A glutamate on a β-strand of the target sits against the nanobody's CDR2 loop, taking hydrogen bonds from its backbone. The target is a plastocyanin/azurin family copper-binding protein from Halobacteria. All structures and outcomes here are model predictions, with no experimental test behind them.

Target sequence: MAQETVKMEEYSFDPVRKTVSPDTAVVWKNVGSASHVVDSVQFHDVADQWQLRTQVLRSGDSAVYEFSEEGIYEYYCGLQGEDMCGVVLVGDVSLSKRLPCE

Starting nanobody: DVQLVESGGGLVQPGGSLRLSCAASGDVSSLNNMGWYRQAPGKQRELVATIFSLGFTIYADSVKGRFTISRDNAKNTVYLQMNSLRPEDTAVYYCNANPEYTVTEEDGYWGQGTLVTVSS

Folding the sequences together gives this model.
């Protein structure tokens, strides 16, 4: 299974948009000093419903989600609010609409 | 509740191999990942390897290429194949199982530990 990383910085996910192939594990790594969470959400009707709610991730902590199906998977940091958000684009998909954090 | 039982530890010469097993029982359907940590005398416990429900694996840099984690979902059992063992691999090895997506040693369920000694 392939591995891709999204960094959690003080106020942002880096990158905000992450394209991966199906059967990819995405690792969120907290490289900042503030605590974060990764909470699934559906900002747009074209995005997929999914379920992820991590525990609080302190500095240096990681969370992992294994993506098996093509789709658009939106999320945000529940501690910072929707101004800290992102999307994982699995497979040959695109999101033309803006995220709240863009 | 989840209970974890480790087995397979022992004394082995440098360059040898061991296979650790950890069987999970109880409410195992909620588990997200299972893995192994180790603690040498006077040192902090460290992640060795973890495997997620769909097969993604994480290894400590010190064991990459030598250790292989695997999982039998039907048996709710995780295995650690340890090859090319070195004296610095000597430690108590602990099985860990976690219902959370977080990869930290504070979370989840722990086994009792099994001792691995690598010495001539």

Numbering runs sequentially along each chain and follows no antibody scheme. The glutamate is target E66, held by the backbone of binder residues 53 to 56. Binder F52 and F56 rest on the neighboring surface, including target V64. In CDR3, binder Y101 and V103 pair backbone to backbone with target V64 and S62, while E100, T102 and E106 reach a target loop at Q55, L57 and R58. Each step is compared with the parent sequence, the best design up to that point.

## Step 1: F56L and D107E

With F56L in CDR2 and D107E in CDR3, the design is far inferior by the score, and no reliable pose emerges. Binder F56 covers target M1, Q3, A25, V27, V64 and E66, whereas D107 only grazes target Q55. Losing the broad ring seems the likelier cause, though the mutations are not separated.

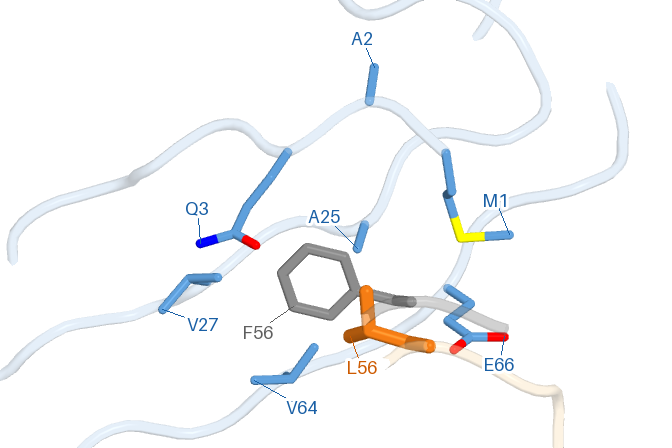
F56L near target M1, Q3, A25, V27, V64 and E66, with the old side chain gray, the new one orange and target residues blue. Each close-up shows one of several predicted models, with close polar atoms joined by dashes; the discussion ignores those that don't recur across predictions.

## Step 2: N33F and S53K

Pairing N33F in CDR1 with S53K in CDR2 gives a superior score, and this becomes the parent sequence. Binder position 33 has no lasting target contact either way, K53 keeps serine's backbone hydrogen bond to target E66, and binder T104 leaves target D61. Lysine may suit the nearby negative charge, but the contacts do not explain the gain.

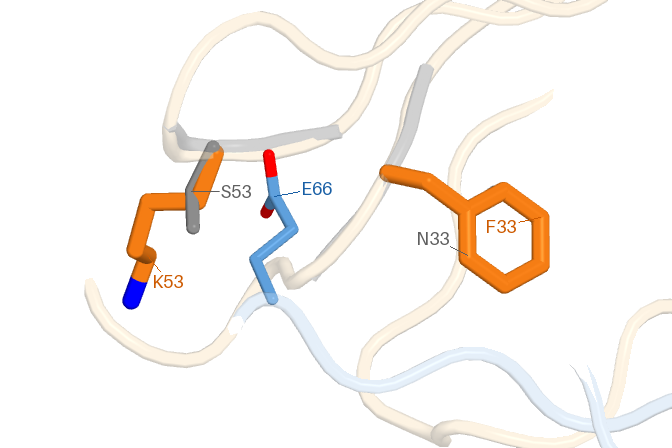
S53K and N33F, with target E66.

## Step 3: L54I and F56I

L54I and F56I, both in CDR2, score as far inferior. I56 keeps target Q3, A25 and V64 but loses M1 and E66, and the backbone hydrogen bonds from binder 53 to 56 all disappear. The binder shifts, its T57, I58 and D61 meeting target Q3, V27 and K29, respectively. The β-branched isoleucines may distort the turn around the glutamate.

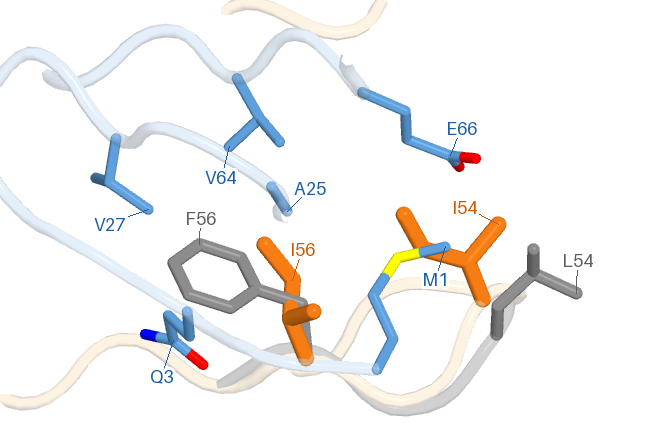
F56I and L54I near target Q3, A25, V64 and E66, with the old binder laid onto the new pose.

## Step 4: F56W and V103I

The score is inferior for F56W with V103I. Binder W56 retains the phenylalanine's contacts and adds target V27, while I103 keeps its backbone pairing with target S62 and adds packing on V64. An aromatic replacement is compatible with the pose, but the extra contacts leave the decline unexplained.

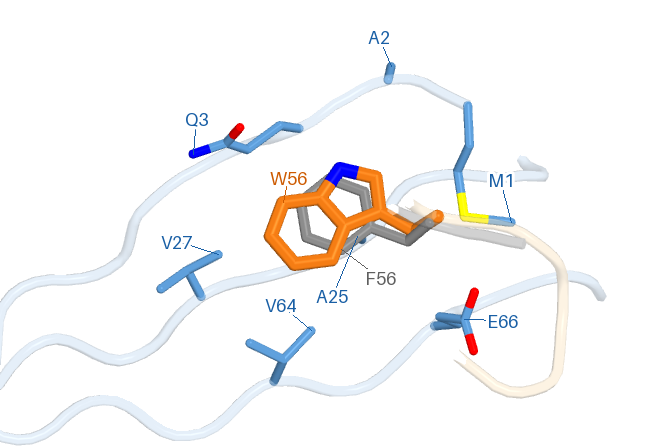
F56W beside target M1, Q3, A25, V27, V64 and E66.

## Step 5: F52K and F56K

F52K together with F56K is far inferior by the score, and the model cannot place the binder with confidence. Both phenylalanines lie on target V64 and E66. Although lysine complements glutamate in charge, it is probably a poor cover for the nonpolar surface alongside.

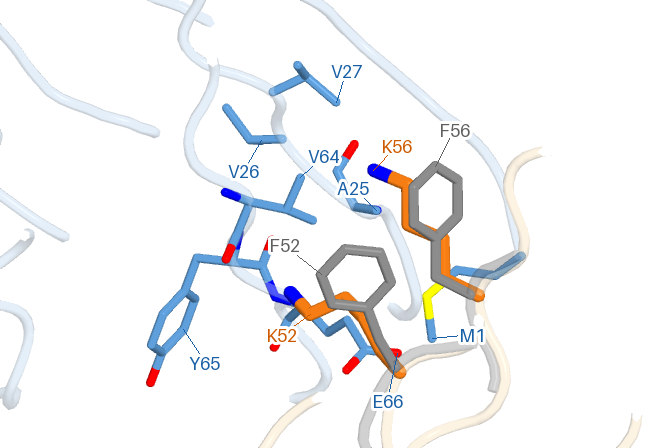
F56K and F52K near target A25, V27, V64 and E66, with the variant laid onto the earlier design's pose.

## Step 6: F56Q and T102H

Combining F56Q and T102H yields a far inferior score and an uncertain pose. Glutamine puts a polar amide where the ring covered target A25 and V64. Histidine removes the binder T102 hydroxyl, which in the parent sequence hydrogen-bonds to the backbone of target Q55. Either loss could matter.

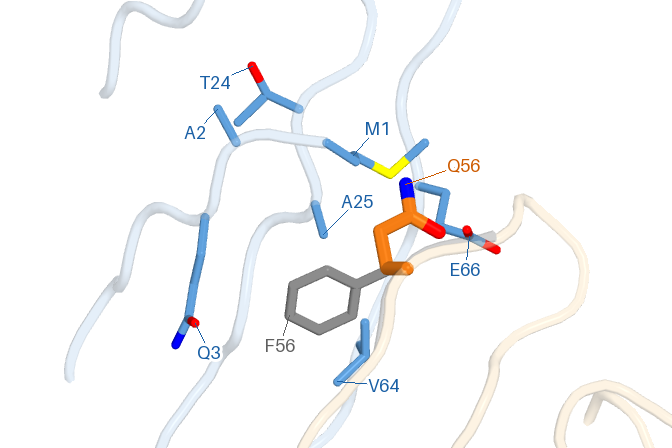
F56Q near target Q3, A25, V64 and E66, with the variant laid onto the earlier design's pose.

## Step 7: Y101L and D107V

By the score, the CDR3 pair Y101L and D107V is far inferior. L101 still pairs with the backbone of target V64 and touches target L52, but loses Y65. V107, like the aspartate, only brushes target Q55. Elsewhere, binder T102 gains target L57 and F56 loses target M1. Leucine may be too small to span the surface that tyrosine covers.

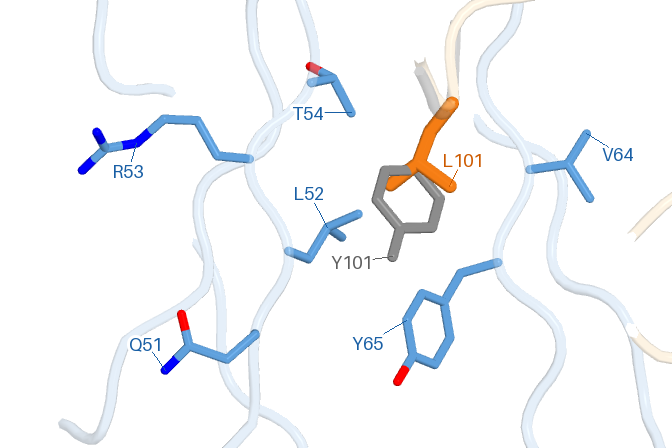
Y101L beside target L52, V64 and Y65.

## Step 8: G55R and V103A

G55R in CDR2 with V103A in CDR3 proves far inferior by the score. Both positions keep their backbone hydrogen bonds, to target E66 and S62 respectively. Binder T102 trades its bond to target Q55 for packing on L57, and F56 loses target M1. The turn may need glycine's backbone freedom, or the paired strand may prefer valine to alanine.

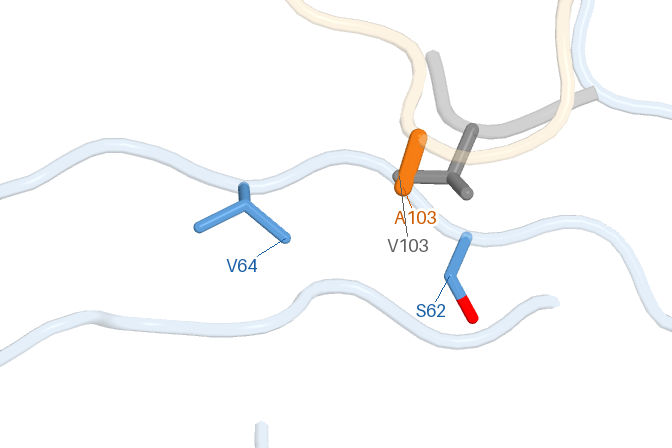
V103A beside target S62 and V64.

## Step 9: F52L and Y101Q

The variant carrying F52L and Y101Q scores as far inferior and has no dependable pose. Binder F52 lies on target V64 and E66, and Y101 on target L52 and Y65. Removing a ring from each loop plausibly strips too much packing from around the same target strand.

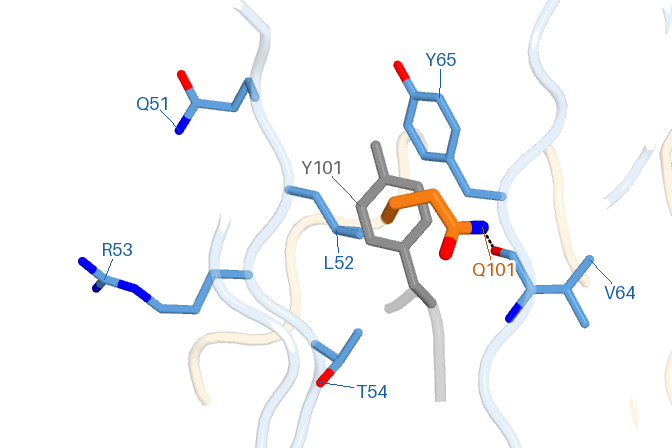
Y101Q near target L52, V64 and Y65.

## Step 10: K53H and D107N

K53H with D107N is about level by the score, so the parent sequence stays. H53 maintains the backbone hydrogen bond to target E66, an interaction that needs no particular side chain. N107 rests more fully on target Q55 than aspartate does, with no evident net benefit.

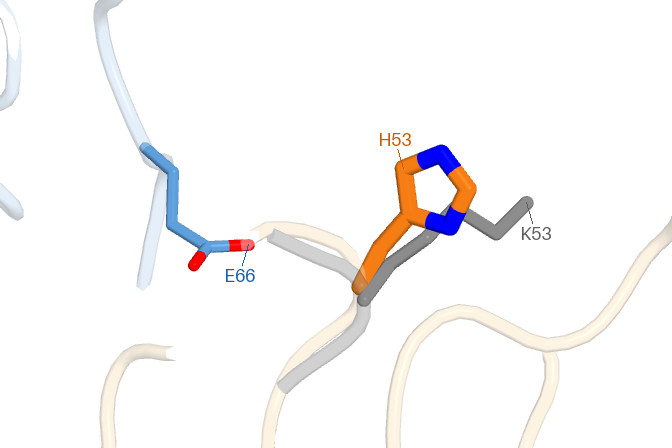
K53H beside target E66.

## Step 11: E100Y and D107Y

The CDR3 mutations E100Y and D107Y are superior by the score and enter the parent sequence. Y100 keeps the glutamate's contact with target Q55, and Y107 turns a glancing contact there into packing. Binder Y101 gains a backbone hydrogen bond to Q55, and T102 now packs against it too. The rings may enclose this neutral amide better than carboxylates do, though their separate contributions are unknown.

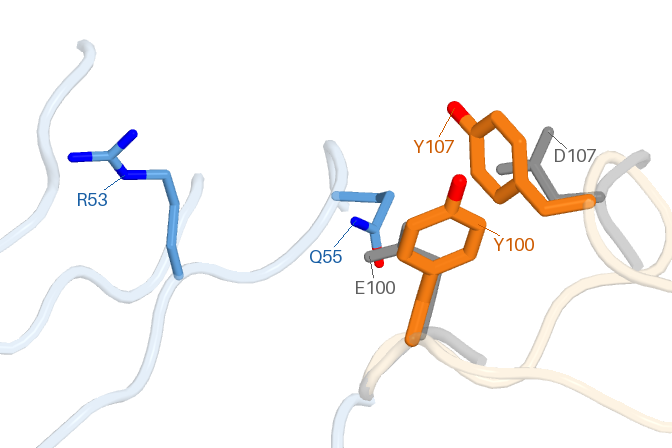
E100Y and D107Y beside target R53 and Q55.

## Step 12: L54Q and E106R

The score is essentially unchanged by L54Q and E106R, and neither is adopted here. Q54 retains leucine's contacts with target E66 and adds a hydrogen bond to its backbone. Binder E106 forms a salt bridge with target R58. R106 instead bridges to target D61, hydrogen-bonds to the V56 backbone and lies against R58, where like charges may offset the gains.

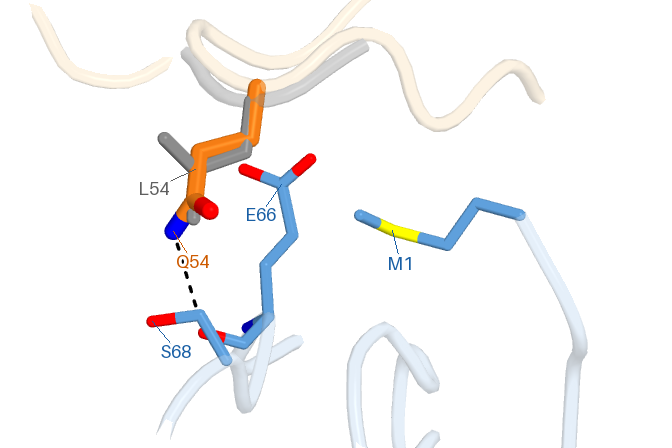
L54Q beside target M1, E66 and S68.

## Step 13: N32P and F56I

N32P in CDR1 plus F56I gives a far inferior score, with no trustworthy pose. Binder N32 only skims target V64, but proline could reshape its loop. Isoleucine again removes the flat ring over target A25, V27 and V64, consistent with step 3.

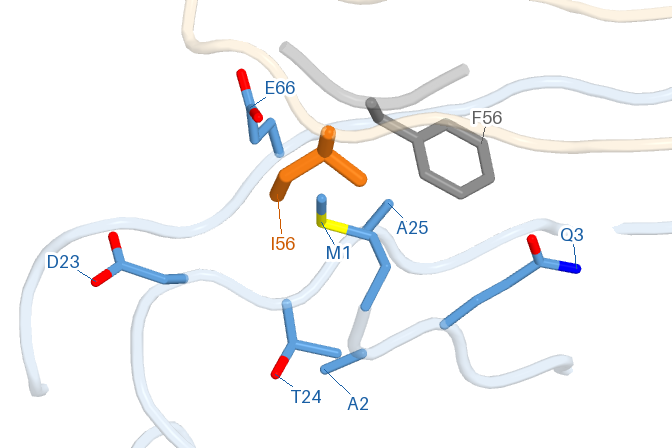
F56I near target M1, Q3, A25 and E66.

## Step 14: F56L and Y107D

Together, F56L and Y107D are far inferior by the score, and the pose is unresolved. Y107D removes a ring from target Q55, but aspartate here supported a pose in earlier parent sequences. Suspicion therefore falls mainly on leucine, which probably cannot cover the patch under binder F56.

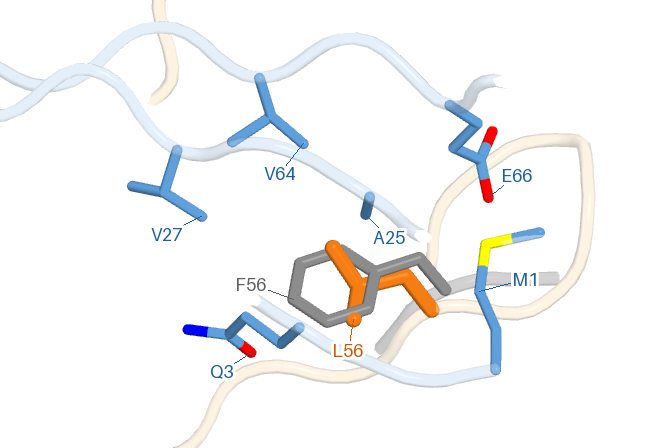
F56L near target Q3, A25, V27, V64 and E66.

## Step 15: G55R and T102S

A far inferior score follows G55R with T102S. R55 keeps the backbone bond to target E66. S102 still hydrogen-bonds to the target Q55 backbone but loses packing on Q55 and L57, and binder Y101 loses its bond to Q55. Threonine's methyl may help seat CDR3, although G55R, shared with step 8, could also account for the drop.

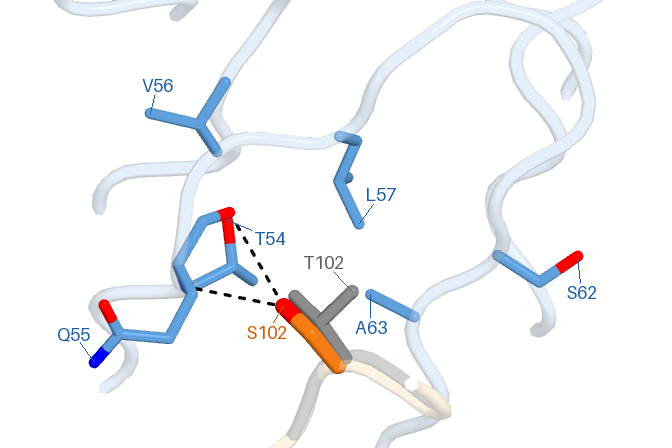
T102S beside target Q55, V56 and L57.

## Step 16: F52N and F56Q

F52N and F56Q leave the design far inferior by the score and without a credible pose. Amides replace both binder rings over target V64 and E66. As with the lysines in step 5, hydrogen-bonding capacity appears to be no substitute for nonpolar cover.

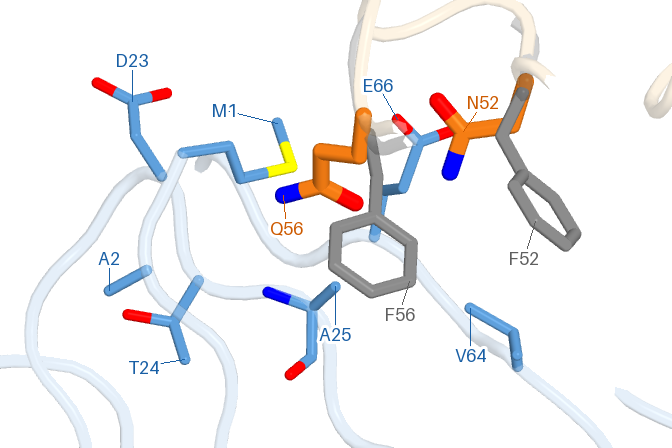
F56Q and F52N near target A25, V64 and E66, with the variant laid onto the earlier design's pose.

## Step 17: G55A and Y100P

With G55A and Y100P, the score is far inferior and the binder finds no settled placement. Alanine restricts the turn that holds target E66. Proline removes a ring from target Q55 and constrains the backbone just before binder Y101 pairs with the target strand. Either could disturb a loop's shape.

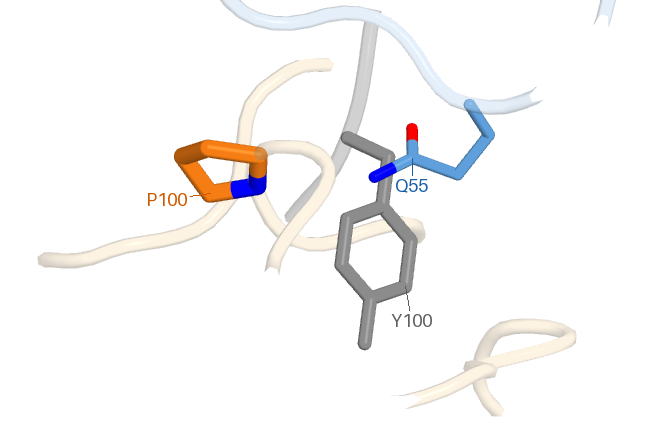
Y100P near target Q55, with the variant laid onto the earlier design's pose.

## Step 18: T57E and E106R

T57E in CDR2 with E106R scores as superior and becomes the parent sequence. Binder position 57 has no persistent target contact before or after. R106 repeats its step 12 arrangement, replacing the salt bridge to target R58 with one to D61, bonding to the V56 backbone and lying against R58. The different outcome presumably reflects the accompanying mutation, T57E instead of L54Q, but the contacts do not show why.

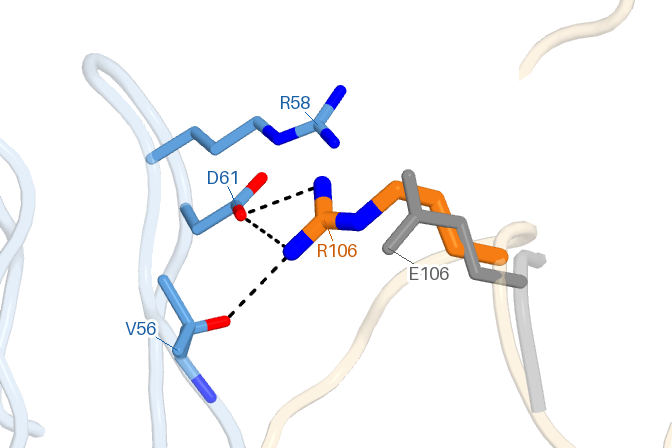
E106R beside target V56, R58 and D61.

## Step 19: F52T and K53S

F52T with K53S comes out far inferior by the score. T52 hydrogen-bonds to target E66 but loses the ring's packing, and binder F33 now touches target V64. The backbone bonds from binder 53 to 56 to E66 all vanish. Since S53 made its bond in the starting design, the likelier explanation is that F52 helps position the turn.

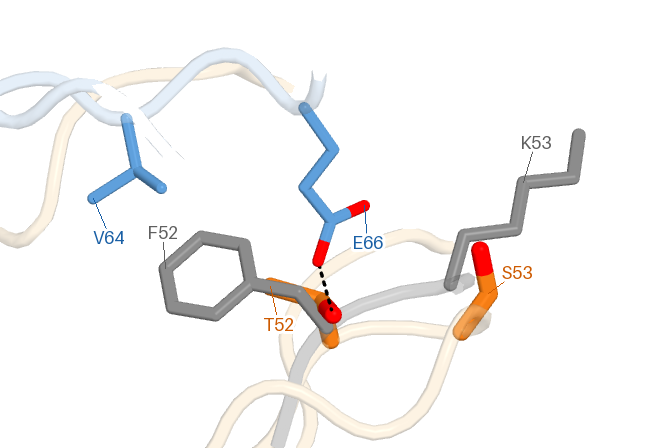
F52T and K53S near target V64 and E66.

## The resulting design

The best design comes from step 18 and carries N33F, S53K, T57E, E100Y, E106R and D107Y. It is far superior to the start by the score, and its interface is predicted with confidence.

Final nanobody: DVQLVESGGGLVQPGGSLRLSCAASGDVSSLNFMGWYRQAPGKQRELVATIFKLGFEIYADSVKGRFTISRDNAKNTVYLQMNSLRPEDTAVYYCNANPYYTVTERYGYWGQGTLVTVSS

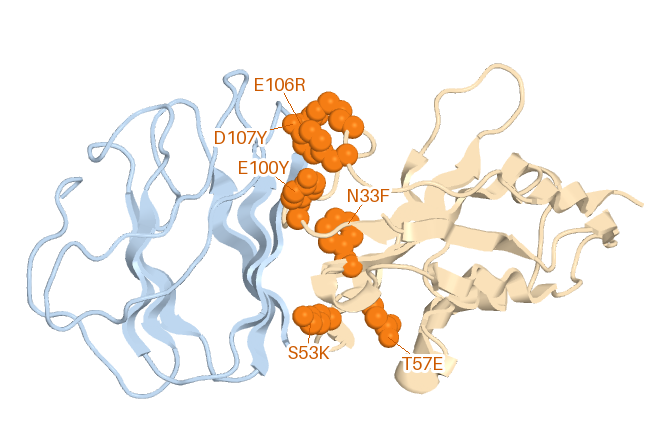
The whole final complex, with the target pale blue, the binder pale orange and side chains that differ from the start as orange spheres.

## What the predictions favor

Mutations come in pairs throughout, so preferences at single positions are inferences. In CDR2, the predictions favor a turn at binder 53 to 56 that offers its backbone to target E66, with glycine at 55. They favor phenylalanine at binder 52 and 56, covering target V64 and, from 56, the patch around A25 and V27. Position 53 accepts serine, lysine or histidine, and 54 accepts leucine or glutamine.

In CDR3, they favor backbone pairing with target V64 and S62 through binder Y101 and V103, with the tyrosine ring spanning target L52 and Y65. Around target Q55, they favor tyrosines at binder 100 and 107 and threonine at 102. Binder 106 can form a salt bridge with either charge, through glutamate to target R58 or arginine to target D61.

The predictions argue against aliphatic or polar replacements for binder F52, F56 and Y101, and against any side chain at G55. Extra bulk at binder 56 and 103 together is also disfavored, even though it adds contacts.